# Designing a nanobody against a bacterial toxin

The target is a toxin from Alphaproteobacteria, or possibly one domain of it. The site is a mostly helical surface that mixes hydrophobic, polar and acidic side chains, with a short stretch of strand at one edge.

Target sequence: MNYRLSAKAEADLIQIYIDGVQDFGVAQAETYQDKIDQTIELIAENPEMARLRDEITPPVRIHPVHAHVIIYLVDDNRMVRILRVRHGRENWPENPIG

Starting nanobody: QVQLVESGGGLVQAGGSLRLSCAASGSDFSIILMGWYRQAPGKQRELVAVIRPSGKKRYADSVEGRSTISSDNAKNTVYLQLSSLKPEDTAVYYCNAGLLGLGVLSGYGDYWGQGTQVTVSS

Predicted starting complex, target first:
Amino acid sequence: MNYRLSAKAEADLIQIYIDGVQDFGVAQAETYQDKIDQTIELIAENPEMARLRDEITPPVRIHPVHAHVIIYLVDDNRMVRILRVRHGRENWPENPIG
Amino acid sequence: QVQLVESGGGLVQAGGSLRLSCAASGSDFSIILMGWYRQAPGKQRELVAVIRPSGKKRYADSVEGRSTISSDNAKNTVYLQLSSLKPEDTAVYYCNAGLLGLGVLSGYGDYWGQGTQVTVSS
Repeated sequence: MNYRLSAKAEADLIQIYIDGVQDFGVAQAETYQDKIDQTIELIAENPEMARLRDEITPPVRIHPVHAHVIIYLVDDNRMVRILRVRHGRENWPENPIG
Repeated sequence: QVQLVESGGGLVQAGGSLRLSCAASGSDFSIILMGWYRQAPGKQRELVAVIRPSGKKRYADSVEGRSTISSDNAKNTVYLQLSSLKPEDTAVYYCNAGLLGLGVLSGYGDYWGQGTQVTVSS
């Protein structure tokens, strides 16, 4: 079954791609996007593999992928909702979905 | 200088189909990303579909299963096939490109077409 990307998560992935092309070239940027896609698919197959982080407001689940973190929730229908894909060096714990 | 030109919009009945085209012309650029966005009256512009040079595609939830993005790289043209159209698909559709190598590095969102109106009647 599926996952859903928020509008902000879609924008995050686009910006990551553009930055990656600028910094490393198209081939590397495509590989990085493929890894993010694979990780999102793994999350969709195992929605609760990452614990809900109650210490964060609002509470979210976090899964790392290289230099980024995938921030997500699982809704009442067990649909994975990808909220953001943010750089690990950002202060995302203070405002995870932003 | 880059110019993006959308075409293919029009008035169509609900359940109908349209094929939108976005042709990029000019020199001194490489296209690294092309996408379609739409803006309905009183709404913010939203992503519809995006395609990368690898051919990988992504679609907004609202059009998933009802749209197909494709490209003809020889013509610098991107297509958006819309099907099973609903009145809520009524919007101006814009194409957007991320460009590299124009003497200035341009971010995604810098080059937009003029838009093509899609109106879906009930």

Residues are numbered sequentially along each chain, without an antibody numbering scheme. All structures and outcomes here are computed predictions, unverified by experiment. Each candidate is made from the working design, the best so far, and compared with it. Changes are always to the binder.

## L to N at position 33, R to N at 52, P to I at 53, S to H at 54

What do these CDR1 and CDR2 changes do? The candidate ranks far worse, and the model cannot place it reliably. In the working design, binder L33 lies against target Y17 and I18, P53 touches Y17, R52 forms salt bridges with E30 and D34, and S54 hydrogen bonds to E30. Hydrophobic contact and charge pairing may both suffer, but no single change can be blamed.

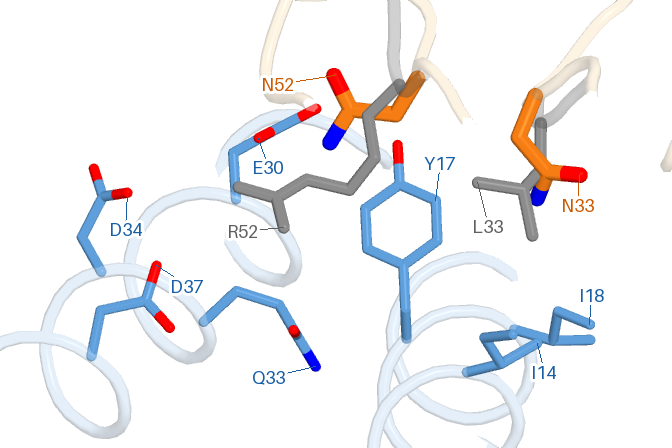
R to N at 52 and L to N at 33, overlaid on the earlier pose near target Y17, I18, E30 and D34, with old side chains gray, new ones orange and target residues blue. Dashes in these pictures mark polar contacts in a single prediction; the text counts only contacts that most of the models share.

## P to F at position 53, S to Q at 54

How does this CDR2 pair fare? Predicted binding is about the same, so the working design stays. Binder F53 reaches target V26 and makes a backbone hydrogen bond to Y17. Binder Q54 still touches target E30 but lacks the serine's hydrogen bonds. These effects may cancel.

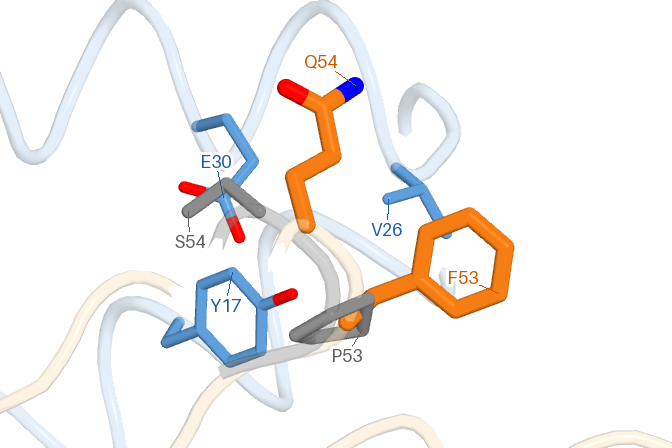
P to F at 53 and S to Q at 54, with target Y17, V26 and E30.

## L to W at position 33, S to K at 54, L to P at 105, Y to D at 108

What follows from changing all three loops? The result is a large predicted loss, with no dependable pose. Binder Y108 had covered target I14 and I18, a poor setting for aspartate's charge. Tryptophan might also crowd target Y17, while the other changes disturb contacts with target E30 and Q22.

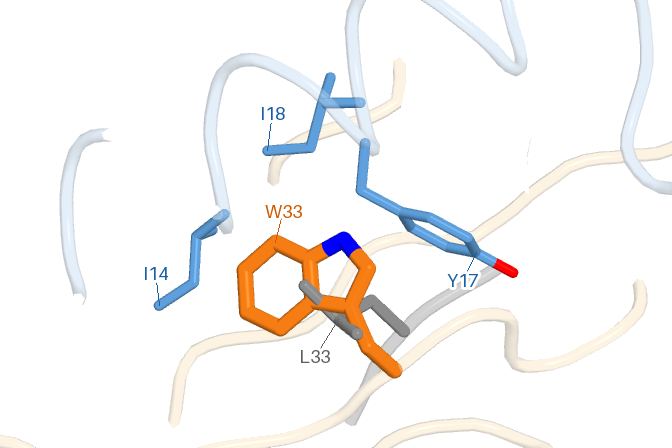
L to W at 33, with target I14, Y17 and I18.

## S to Y at position 54

What does a ring do at this CDR2 position? The candidate is expected to be a much weaker binder, and its placement is uncertain. Binder S54 had nestled against target E30, hydrogen bonding through side chain and backbone. The glutamine candidate gave up those bonds at no net cost, so the ring's bulk is the likelier problem.

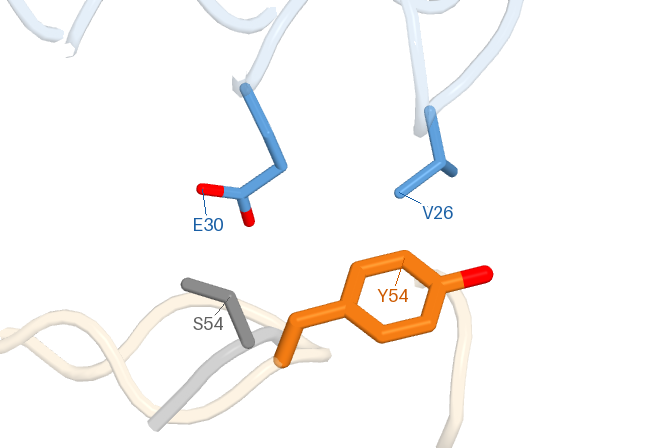
S to Y at 54, overlaid on the earlier pose beside target V26 and E30.

## I to G at position 32, R to Y at 52, R to W at 58, Y to L at 108

How does this combination compare? It ranks far worse and yields no trustworthy complex. Glycine removes the binder side chain that met target V21, and the arginines that touched target Y17, E30 and L13 are replaced, as is the ring over I14 and I18. This is no verdict on any one change.

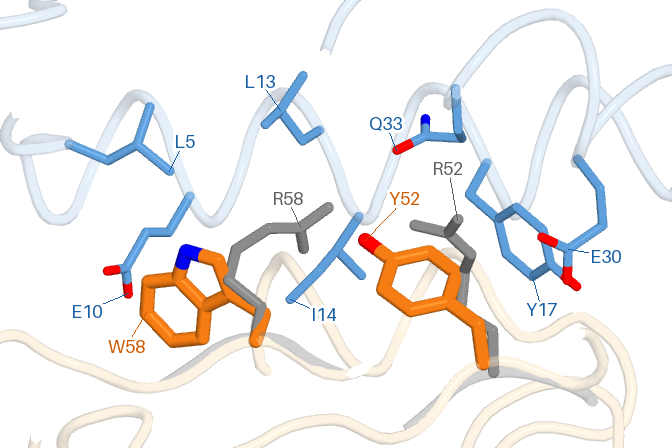
R to Y at 52 and R to W at 58, overlaid on the earlier pose near target E10, L13, Y17 and E30.

## R to T at position 52, S to Y at 54, L to F at 100, L to Y at 105

What happens with these CDR2 and CDR3 changes? They are predicted to destabilize the complex greatly, leaving its geometry unresolved. Binder Y54, already costly alone, could account for this. Threonine also gives up the salt bridges to target E30 and D34. Binder L105 had touched target Q22, whereas L100 had no steady partner.

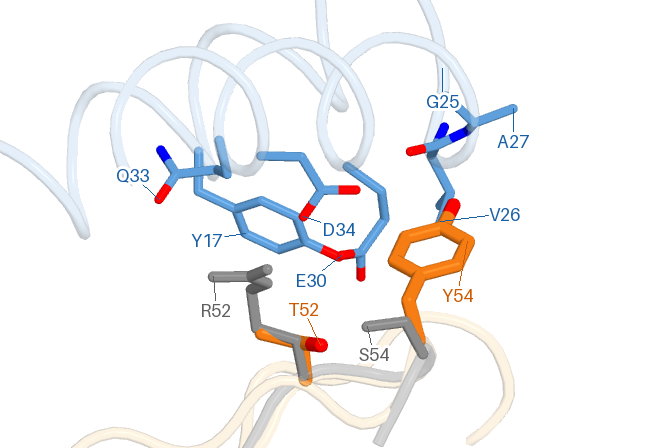
R to T at 52 and S to Y at 54, overlaid on the earlier pose near target Y17, E30 and D34.

## G to N at position 98

What does adding a side chain here in CDR3 do? Predicted binding is much stronger, and this becomes the working design. The glycine had no steady contact, whereas binder N98 rests against target I18. The interface also shifts: binder V50 meets target I14 and binder Y108 meets Q22, while binder I32 loses its backbone hydrogen bond to Y17. Asparagine may fill a gap or restrain the loop.

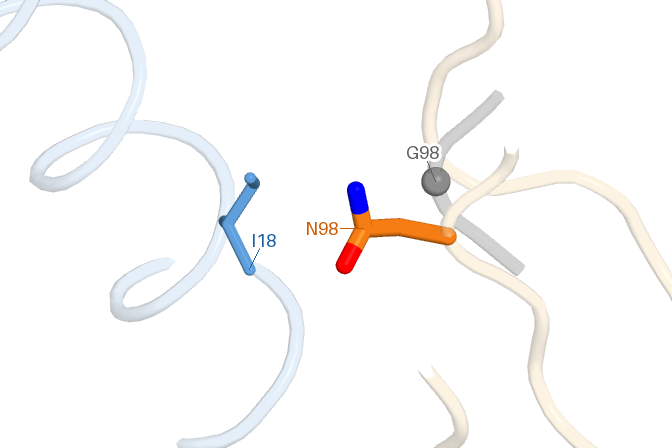
G to N at 98, with target I18.

## L to Q at position 33, S to F at 54, Y to L at 59, Y to N at 108

How does this set rank? Far worse, with no reliable binding pose. Polar side chains replace binder L33 on target I18 and binder Y108 on target Q22. Another ring arrives at 54, removing the hydrogen bond to target E30, and is a plausible culprit. Binder Y59 had only grazed target E10.

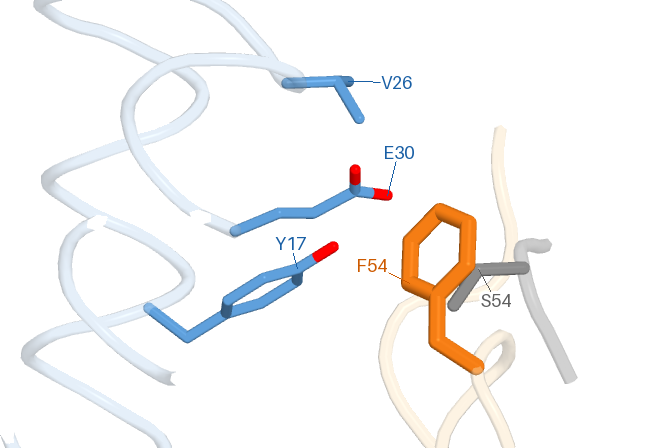
S to F at 54, with target Y17, V26 and E30.

## R to Y at position 52, Y to V at 108

What comes of moving tyrosine into CDR2 and out of CDR3? The pair brings a predicted gain and is carried forward. Binder Y52 keeps contact with target Y17 and Q33, though the salt bridge to E30 goes. The smaller V108 fits against target I18, V21 and Q22, with a backbone hydrogen bond to Q22. Binder K56 also pairs with target D37. Closer packing may outweigh the lost polar contacts, but the credit is shared.

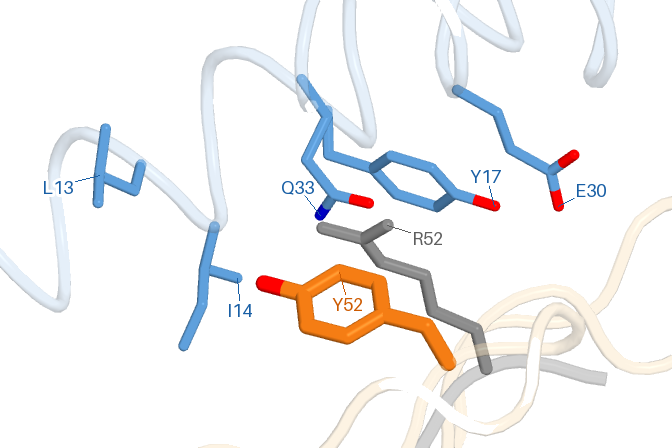
R to Y at 52, with target Y17, E30 and Q33.

## I to P at position 32

What does proline do in CDR1? The ranking is essentially unchanged, and isoleucine stays. Binder P32 loses the contact with target V21, but binder L100 moves onto V21 and I18, perhaps compensating.

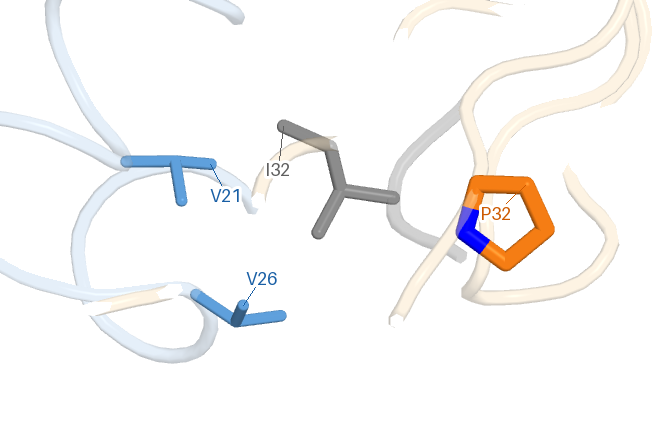
I to P at 32, with target V21 and V26.

## I to V at position 32

And a shorter branched side chain? Predicted binding holds level, so the change is not kept. Binder V32 retains target V21 and also touches Y17, suggesting that either side chain suits this hydrophobic patch.

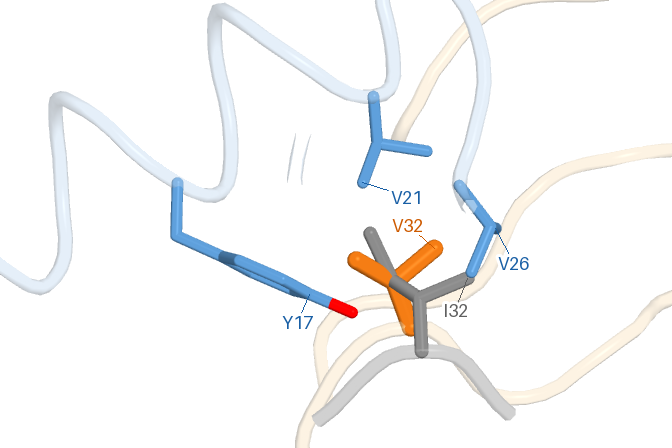
I to V at 32, with target Y17, V21 and V26.

## K to Y at position 56, R to H at 58

How do rings compare with these basic CDR2 residues? The candidate ranks far worse. Binder Y56 still touches target Q33 but cannot form lysine's salt bridges to D34 and D37. Binder H58 trades a salt bridge with target E10 for a hydrogen bond and no longer reaches L5. Removing both charges from this acidic surface probably contributes.

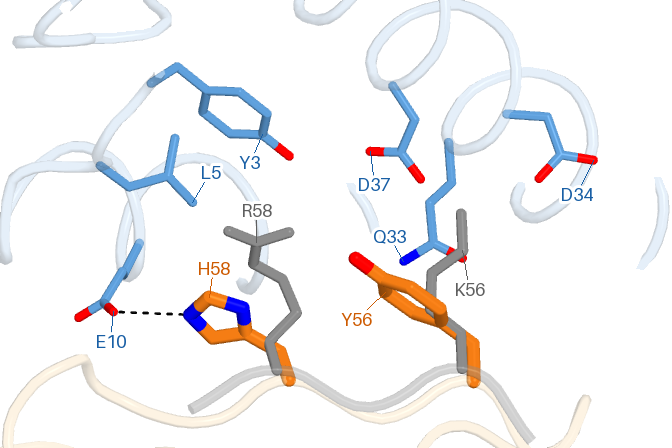
K to Y at 56 and R to H at 58, with target L5, E10, Q33, D34 and D37.

## I to R at position 32, P to N at 53, Y to N at 59, V to Y at 108

What is the effect of these changes together? A large predicted loss, without a dependable pose. Arginine puts a charge where binder I32 met hydrophobic target V21, and tyrosine replaces valine's close fit on target I18, V21 and Q22. Binder positions 53 and 59 had made only glancing contact.

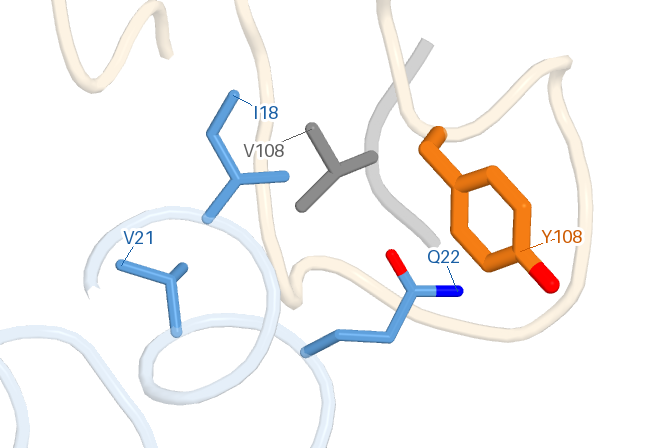
V to Y at 108, overlaid on the earlier pose beside target I18, V21 and Q22.

## Y to Q at position 52, S to L at 54, N to R at 98, G to T at 107

Where does this candidate land? It is expected to bind far more weakly, and the model finds no convincing placement. The binder loses its ring against target Y17 and Q33, and a long, charged arginine replaces N98 beside target I18. Either could be costly. Binder S54 and G107 had only brushed the target.

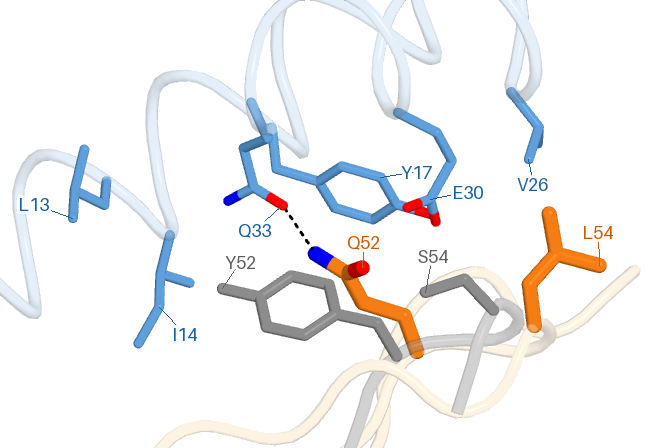
Y to Q at 52 and S to L at 54, with target Y17, E30 and Q33.

## P to V at position 53, R to Y at 58, S to N at 106, G to E at 107

How do these CDR2 and CDR3 changes fare? They are predicted to stabilize the complex, and all enter the working design. Binder Y58 keeps arginine's packing on target L5 and E10, with a hydrogen bond to E10 replacing the salt bridge. Binder L33 gains contact with target Y17, while K56 loses D34. The other new side chains only skim the target, so Y58 is a plausible but unproven source of the gain.

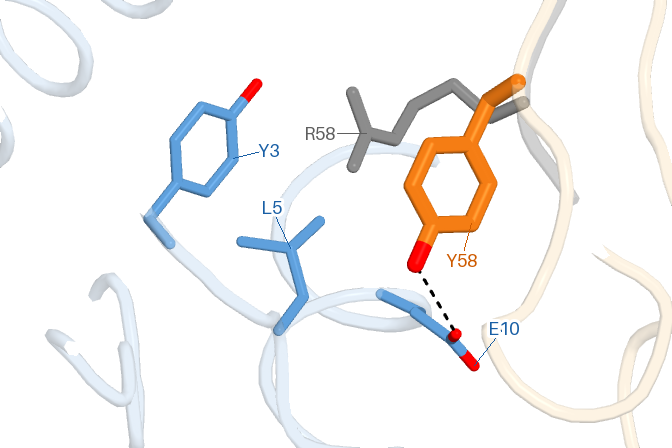
R to Y at 58, with target Y3, L5 and E10.

## I to M at position 32, Y to L at 52, K to T at 56, L to Y at 100

What does this set do? Predicted binding is much weaker, and the pose is uncertain. Threonine removes the salt bridge from binder K56 to target D37, and leucine replaces the ring against target Y17. The changes at 32 and 100 also alter the packing around target V21, so the cause cannot be isolated.

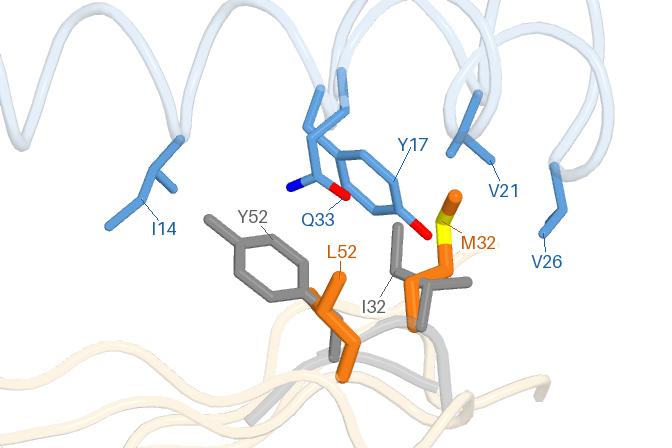
I to M at 32 and Y to L at 52, overlaid on the earlier pose near target Y17, V21 and Q33.

## I to V at position 32, Y to N at 58

How do smaller side chains compare here? The candidate ranks worse. Binder V32 preserves the contacts with target Y17 and V21, but N58 scarcely reaches target L5 and E10 and lacks tyrosine's hydrogen bond. Since valine alone was neutral earlier, position 58 is the likelier cause.

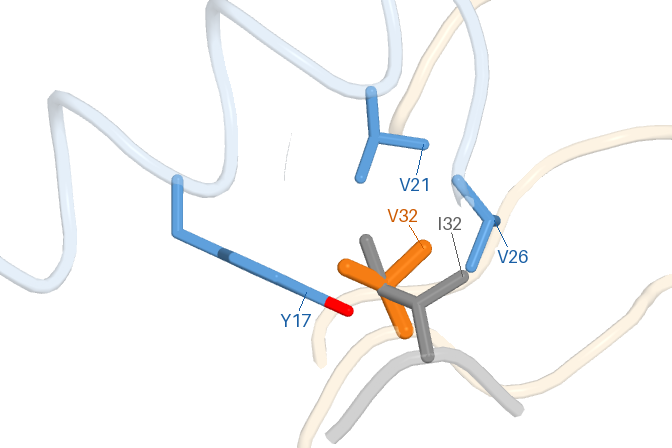
I to V at 32, with target Y17, V21 and V26.

## Y to R at position 52, Y to R at 58

What happens when the starting arginines return? The candidate is expected to be a weaker binder. Binder R52 regains its salt bridge to target E30, but R58 leaves target L5 and E10 for D37, which binder K56 loses. The basic residues may compete, so matching more charges need not help.

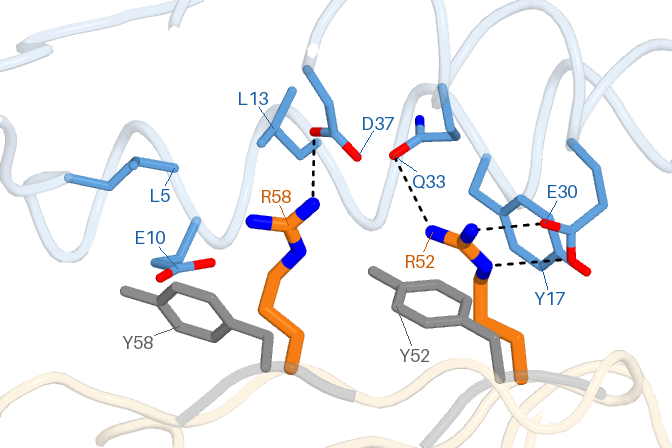
Y to R at 52 and 58, with target L5, E10, Y17, E30 and D37.

## What this target wants from a binder

The best design carries Y52, V53, Y58, N98, N106, E107 and V108 in place of the starting residues. It ranks far better than the start, and its interface is predicted with confidence.

Final sequence: QVQLVESGGGLVQAGGSLRLSCAASGSDFSIILMGWYRQAPGKQRELVAVIYVSGKKYYADSVEGRSTISSDNAKNTVYLQLSSLKPEDTAVYYCNANLLGLGVLNEVGDYWGQGTQVTVSS

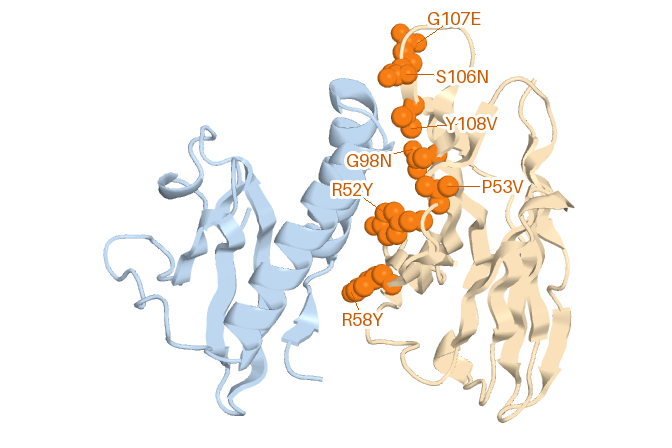
The final complex, with the target pale blue, the binder pale orange and the changed side chains as orange spheres.

The predictions favor covering target Y17, I18 and V21 with compact hydrophobic side chains: I or V at binder position 32, L at 33 and V at 108, which also forms a backbone hydrogen bond to target Q22. Asparagine at 98, against target I18, is the only change that gives a predicted gain alone.

In CDR2 they favor tyrosine at 52 against target Y17, tyrosine at 58 against target L5 and E10, and lysine at 56 paired with target D37, though this evidence comes from combined changes. In the framework, binder L47 meets target E10 and binder D61 pairs with target R4.

The predictions argue against a ring at binder position 54, where serine fits beside target E30. More tentatively, they disfavor giving up K56, shortening Y58, or placing charges against the target's hydrophobic patch.